The binder covers a surface of the DUF2007 domain-containing protein from Burkholderia that is made up mostly of strands, with a neighboring loop and parts of helices. All structures and binding effects here are computer predictions, not measurements.

The target sequence is: MKVDIVYPDRMVWVIAEESKVTVVMALDDFADAGYSVKARTLGIALDSSLGYVEIPCSRQQAENILTHIGWDLSRLHVHYH

The starting binder is: QELERAKLSRFFKNELVMIARRRIELDDGRPLYVTIYIFRIPRPDPFGPPKYLVIIPLRVGDHIIIFIFRDVSENEIPDLARRAKRQLDRKQQ

This is the structural model for those sequences.
Amino acid sequence: MKVDIVYPDRMVWVIAEESKVTVVMALDDFADAGYSVKARTLGIALDSSLGYVEIPCSRQQAENILTHIGWDLSRLHVHYH
Amino acid sequence: QELERAKLSRFFKNELVMIARRRIELDDGRPLYVTIYIFRIPRPDPFGPPKYLVIIPLRVGDHIIIFIFRDVSENEIPDLARRAKRQLDRKQQ
């Protein structure tokens, strides 16, 4: 899984090659981030009232994606259960 | 449809208000038909203009590219398919 940021619009491309899916959204739309250990998914919240996008990946992939886009890993909520 | 392949969470609590279809012209003259899903966003300011969540899936070969535009005003919606195509073109540079 890969992540790119396309300028000048700062659109983040999250590319899941194994699933043949790519999600594209503005970096400014990232409100919160969580990783579910049980589901093995990175969740990116658009807004508390809008819902969120789940992306299948390992925890290491999730941390790499978030670091690549400049997200503070201390703001990554890891759900063990 | 295409959103199911993405295995995306369906936690959107927003009202789906329209499914629009748009035709845009590719650089080689071929048409690209896009489906545009438009959801109304809950508004904390009841006097402000309405805001929308717009999702545009594009199929490219066997791959699905899902564009998500948050906090979109009504007058921006007609141009979103062209904006999505422009992003695709930039990525392929």

Mutations are always in the binder, and target residues are marked as such. Each design is built on and compared with the incumbent, the best design so far.

Before Phe11 to Met, Arg70 to Lys and Lys91 to Arg go on an order sheet, would they hurt binding? Phe11 touches target Tyr52, while Arg70 forms salt bridges with target Asp29 and Asp47, and Lys91 with target Asp4. No, they are predicted to be essentially neutral, and the incumbent stays. Met11 shifts to target Val53 and Arg91 keeps its bridge. Lys70 loses both bridges, suggesting they are dispensable.

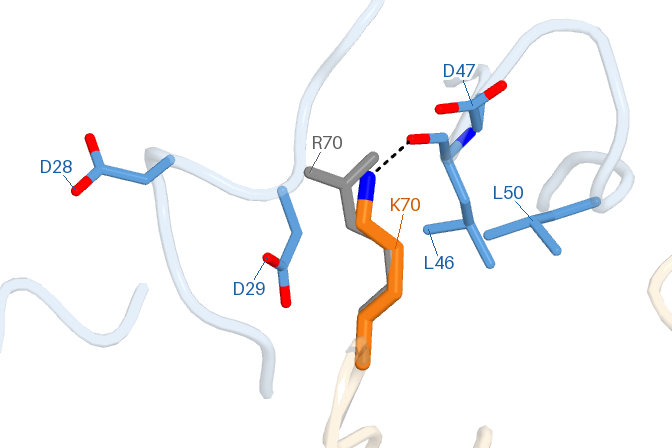
Arg70 to Lys near target Asp29, Leu46 and Asp47, with the old side chain gray, the new one orange and target residues blue. Dashes in these pictures mark polar contacts in a single prediction; the text counts only contacts that most of the models share.

Are His63 to Ala, Phe67 to Leu and Arg70 to Leu expected to enhance or reduce affinity? His63 hydrogen-bonds to target Val21 and Thr22, Phe67 lies against target Trp13 and Val24, and Arg70 bridges the two aspartates. They are expected to reduce it sharply. No reliable pose emerges, so blame cannot be assigned.

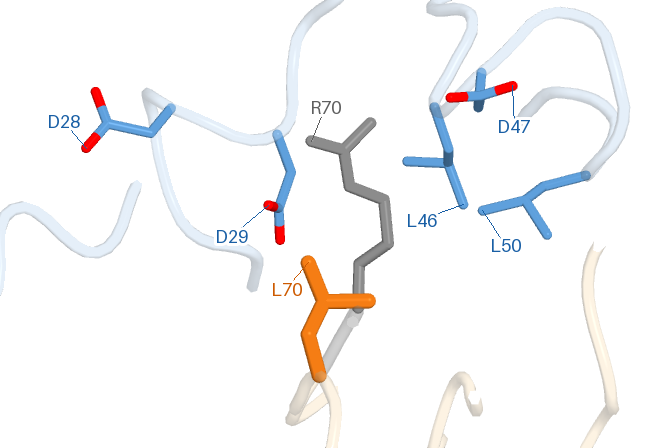
Arg70 to Leu, laid onto the earlier pose, near target Asp29 and Asp47.

Would Ala6 to Arg make the complex more or less stable? Ala6, in the first helix, touches target Val21. The complex is predicted to be more stable, making this the incumbent. Arg6 finds no lasting partner, so its contacts do not explain the gain.

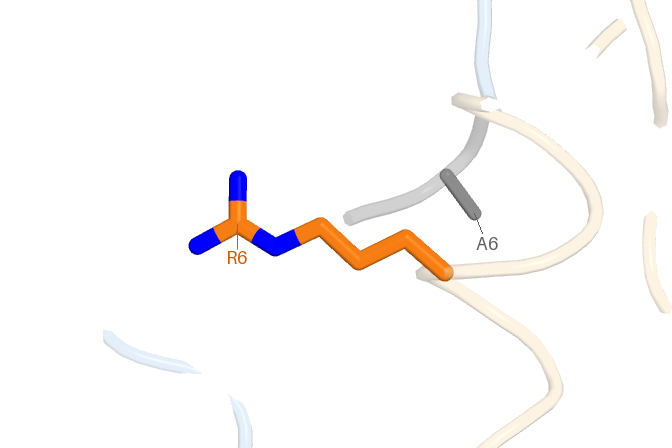
Ala6 to Arg, with the old binder laid onto the new pose and no target residue close enough to draw.

Do Ile66 to Val, Arg70 to His and Lys91 to Arg impair binding? Ile66 pairs its backbone with target Thr22 and Val24, Arg70 bridges to target Asp47, and Lys91 to target Asp4. Yes, predicted binding is impaired. Val66 keeps the pairing, His70 loses the bridge, and Arg91 approaches target Lys2. That repulsion might contribute, although Arg91 was tolerated earlier.

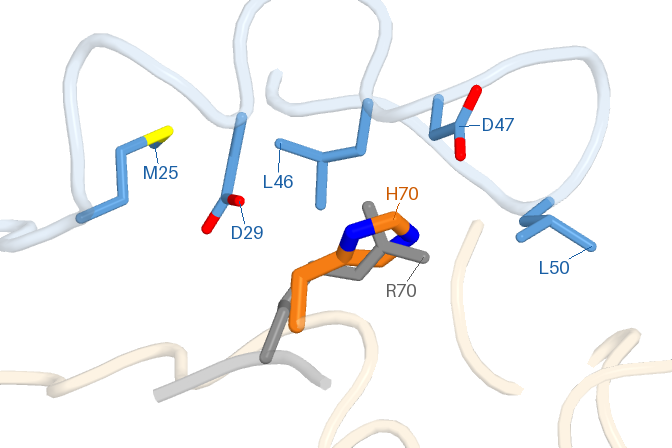
Arg70 to His near target Asp29, Asp47 and Leu50.

Should we expect Arg90 to Phe to boost binding? Arg90, in the last helix, touches target Pro8 and forms a salt bridge with target Asp9. No, expect a decline. Phe90 rests on target Val6 and Pro8, and binder Arg83 takes over the bridge. A nonpolar ring probably suits this acidic spot poorly.

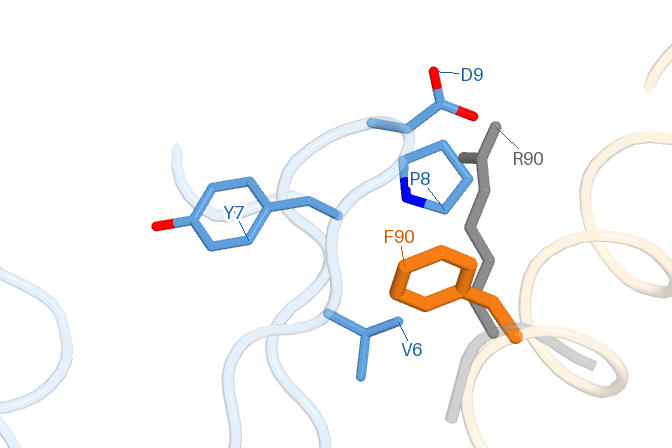
Arg90 to Phe near target Val6, Pro8 and Asp9.

Is binding worse or better with His63 to Phe, Arg70 to Lys and Lys91 to Ala? The original residues contact target Lys20, Asp47 and Asp4, respectively, with Lys91 also against target Val6 and Trp13. It is predicted to be far worse, without a dependable pose. Lys70 was tolerated before, so suspicion leans toward the other two mutations.

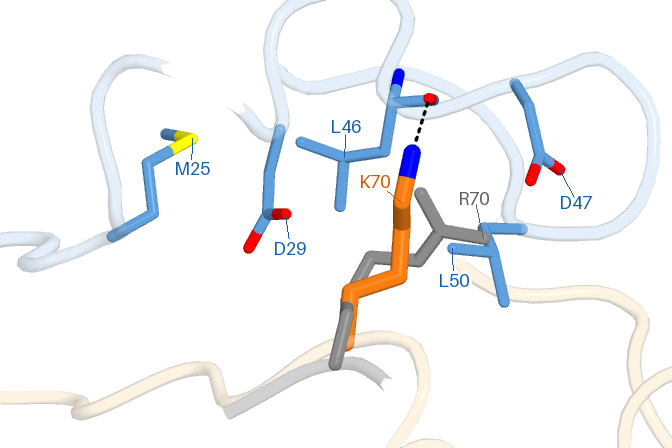
Arg70 to Lys near target Asp29, Leu46 and Asp47.

Would Lys7 to Ile, Ile65 to Val and Arg70 to Ser hurt binding? Lys7 touches target Val21, Ile65 touches target Trp13 and Thr22, and Arg70 bridges to target Asp47. No, they are predicted to help, and all three are carried forward. Ile7 and Val65 keep those contacts, while Ser70 hydrogen-bonds to target Asp47. A small polar group seems sufficient there, though credit cannot be divided.

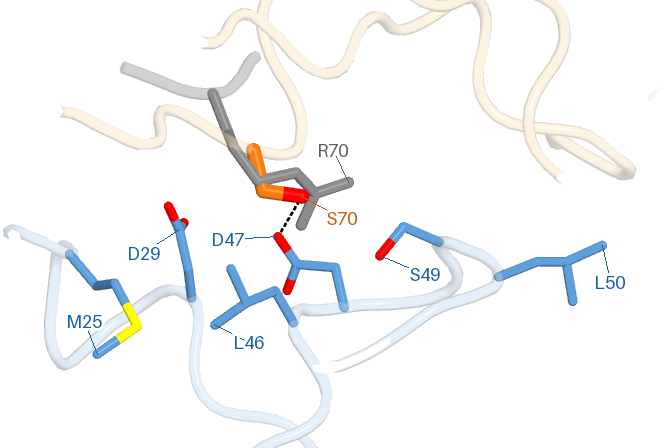
Arg70 to Ser near target Asp29, Leu46 and Asp47.

Is Asp71 to Asn expected to enhance or reduce affinity? Asp71 sits near the like charge of target Asp47. It is expected to do neither, and the incumbent stays. Asn71 replaces the repulsion with a hydrogen bond, but this pair apparently matters little.

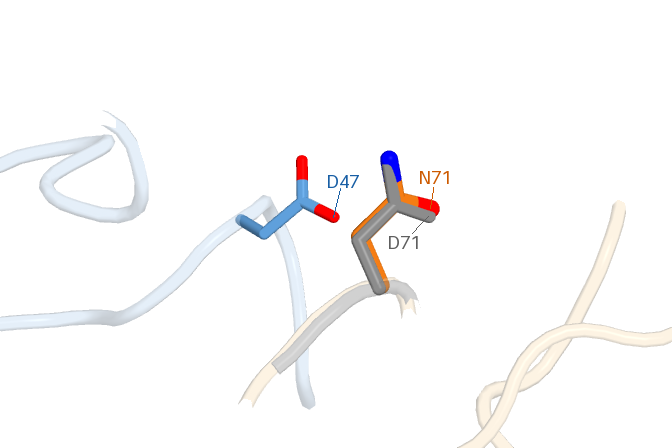
Asp71 to Asn beside target Asp47.

With Arg10 to Ser, Asn14 to Gly and Asp71 to Asn, would the complex be more or less stable? Arg10 touches target Tyr52 and bridges to target Glu54, Asn14 rests on target Leu50, and Asp71 neighbors target Asp47. It is modelled as about equally stable, so none is kept. Ser10 and Gly14 only graze the target, and Asn71 makes no steady contact. Opposing effects could be cancelling.

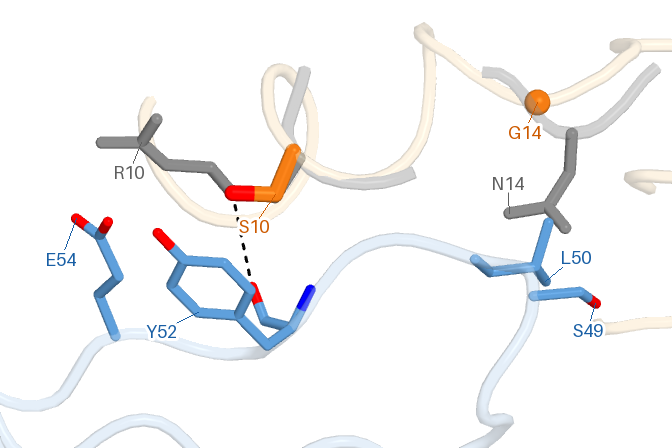
Arg10 to Ser and Asn14 to Gly near target Leu50, Tyr52 and Glu54.

Do Leu3 to Ile, His63 to Asn and Phe67 to Tyr impair binding? Leu3 touches target Val21, His63 target Lys20, and Phe67 target Trp13 and Val24. Yes, predicted binding suffers. Ile3 and Asn63 keep their partners, but Tyr67 trades target Trp13 for Met11. Losing that aromatic contact is one possible cause.

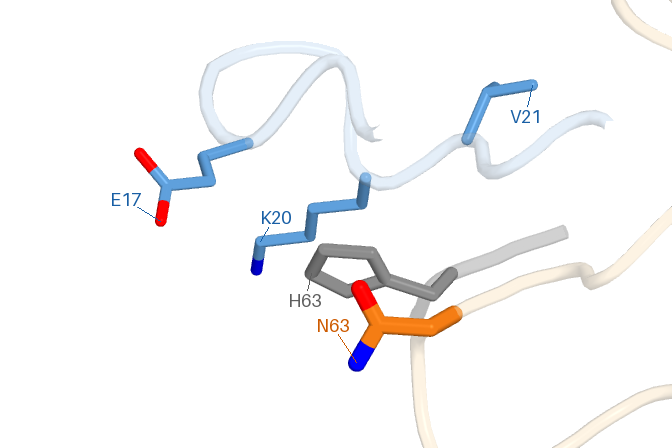
His63 to Asn near target Glu17, Lys20 and Val21.

Should we expect Arg10 to Ser alone to boost binding? Arg10 lies against target Tyr52 and pairs with target Glu54. Yes, a boost is predicted, giving a new incumbent. Ser10 hydrogen-bonds to the backbone of target Tyr52, and binder Phe11 gains contact with target Leu50. The shorter side chain may let the helix settle closer.

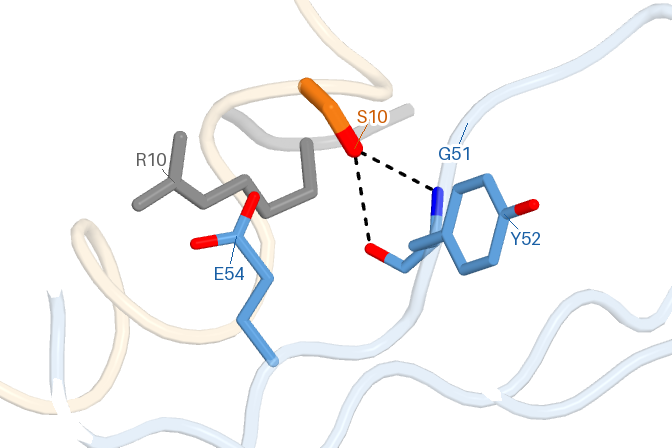
Arg10 to Ser near target Gly51, Tyr52 and Glu54.

Is binding worse or better with Leu3 to Val, Phe11 to Met and Ile64 to Thr? Leu3 touches target Ser19 and Val21, Phe11 spans target Leu50 to Val53, and Ile64 touches target Val21 while pairing with the backbone of target Lys20 and Thr22. Predicted binding is better, and this becomes the incumbent. Val3 reaches target Pro56, Met11 holds target Tyr52 and Val53, and Thr64 keeps the pairing. Binder Arg6 now bridges to target Glu54, suggesting a reseated helix, though no mutation is isolated.

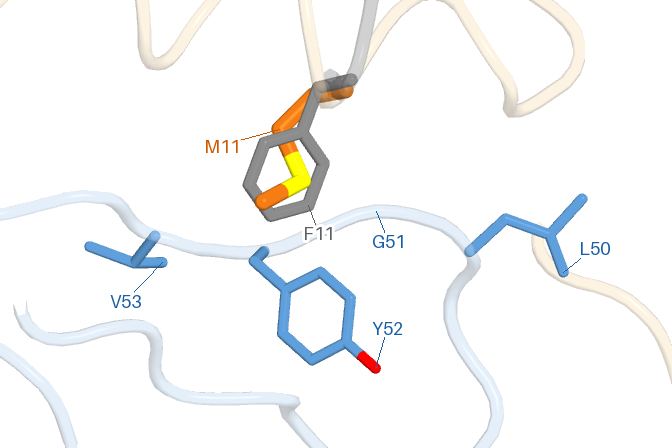
Phe11 to Met near target Leu50, Tyr52 and Val53.

Would Lys13 to Arg, Ala20 to Arg and Ile66 to Leu hurt binding? Lys13 brushes target Leu50 and Gly51, Ala20 has no steady contact, and Ile66 touches target Val21 within the strand pairing. Yes, predicted binding suffers badly. Arg13 bridges to target Glu54, Arg20 finds no partner and Leu66 keeps its contacts. Binder Met11, however, loses target Tyr52 and Val53, which may outweigh the new bridge.

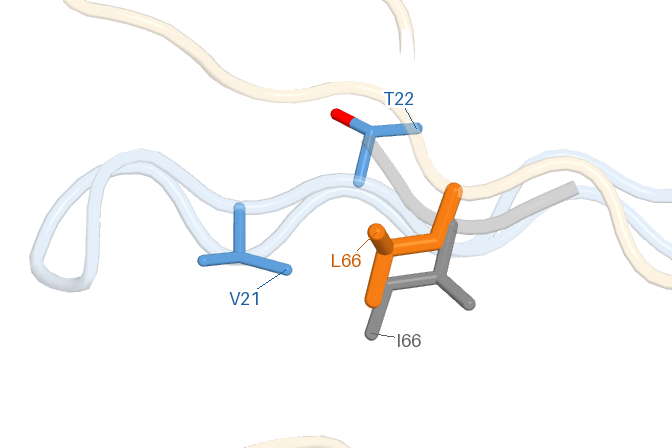
Ile66 to Leu near target Val21 and Thr22.

Are Tyr33 to Pro, Ile55 to Val and Asp71 to Asn expected to enhance or reduce affinity? Of these residues, only Asp71 steadily touches the target, at Asp47. They are expected to do neither, and the incumbent stays. Asn71 still touches that aspartate, and the other two remain off the interface, which probably explains the tie.

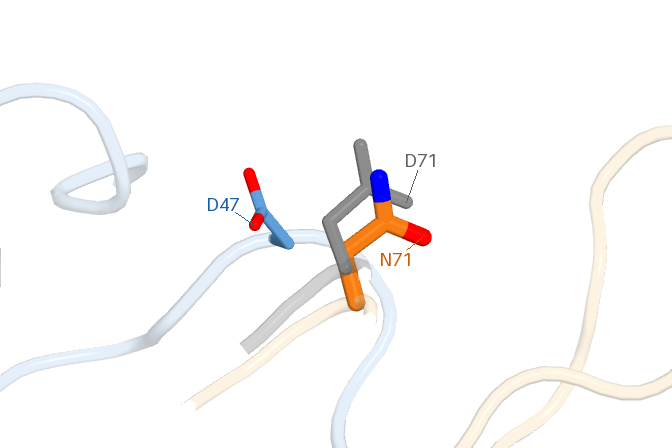
Asp71 to Asn beside target Asp47.

Would Asn14 to Gly, Ser73 to Thr and Glu76 to Gln make the complex more or less stable? Asn14 now both rests on target Leu50 and hydrogen-bonds to its backbone, while the other two lack steady contacts. The complex is predicted to be far less stable. None of the new residues holds the target. Gly14 is the likely cause, and its earlier tolerance came when Asn14 had no such bond to lose.

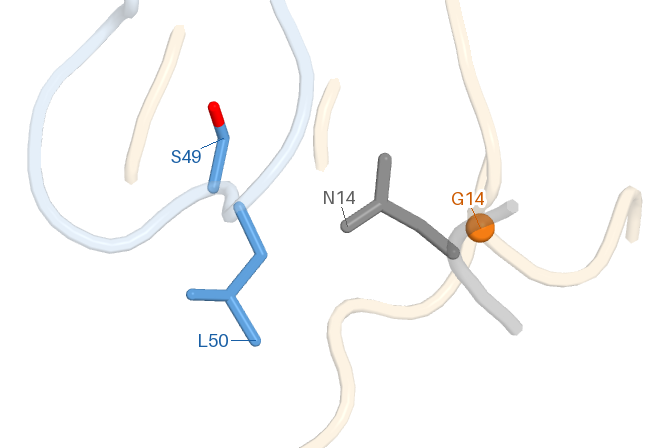
Asn14 to Gly near target Ser49 and Leu50.

Does Asn14 to Ala impair binding? Asn14 sits in the loop after the first helix, bonded to the backbone of target Leu50. Yes, predicted binding is severely impaired. Ala14 only skims that leucine, and binder Val3 and Met11 lose hydrophobic contacts. The asparagine's amide probably anchors the whole helix.

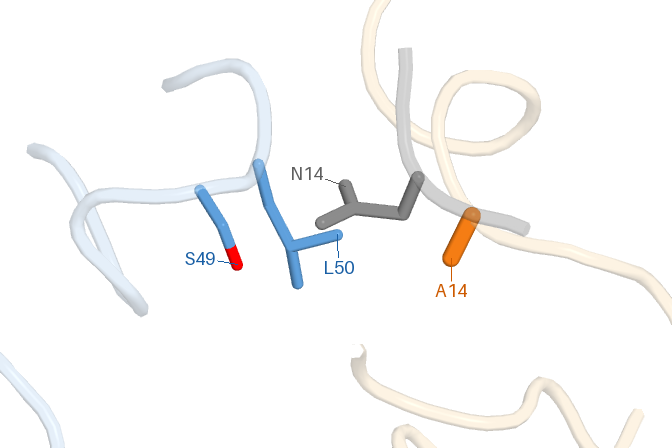
Asn14 to Ala near target Ser49 and Leu50.

The best design, predicted to bind far better than the start, therefore carries Val3, Arg6, Ile7, Ser10, Met11, Thr64, Val65 and Ser70: QEVERRILSSMFKNELVMIARRRIELDDGRPLYVTIYIFRIPRPDPFGPPKYLVIIPLRVGDHTVIFIFSDVSENEIPDLARRAKRQLDRKQQ

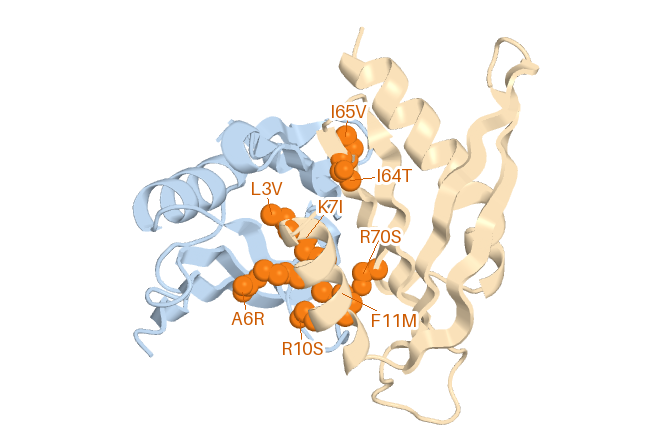
The final complex, with the target pale blue, the binder pale orange and side chains that differ from the start as orange spheres.

The predictions favor a binder strand whose positions 64, 66 and 68 pair with the backbone of target Lys20, Thr22 and Val24. Along it, binder Val65 and Phe67 cover target Trp13, and Ile68 fills a hydrophobic patch around target Val23 and Leu46. Every design replacing binder His63, Ile66 or Phe67 fares worse, though always with other mutations present.

Along the binder's first helix, the predictions favor hydrophobic side chains at 3, 7 and 11 against target Val21, Tyr52 and Val53, with Ser10 and the following Asn14 bonding to target backbone. A small polar residue serves at binder position 70, Lys91 pairs with target Asp4, and Asp or Asn does equally well at 71. The models argue against stripping the amide from Asn14, placing a nonpolar ring at 90, or adding salt bridges at the expense of hydrophobic packing.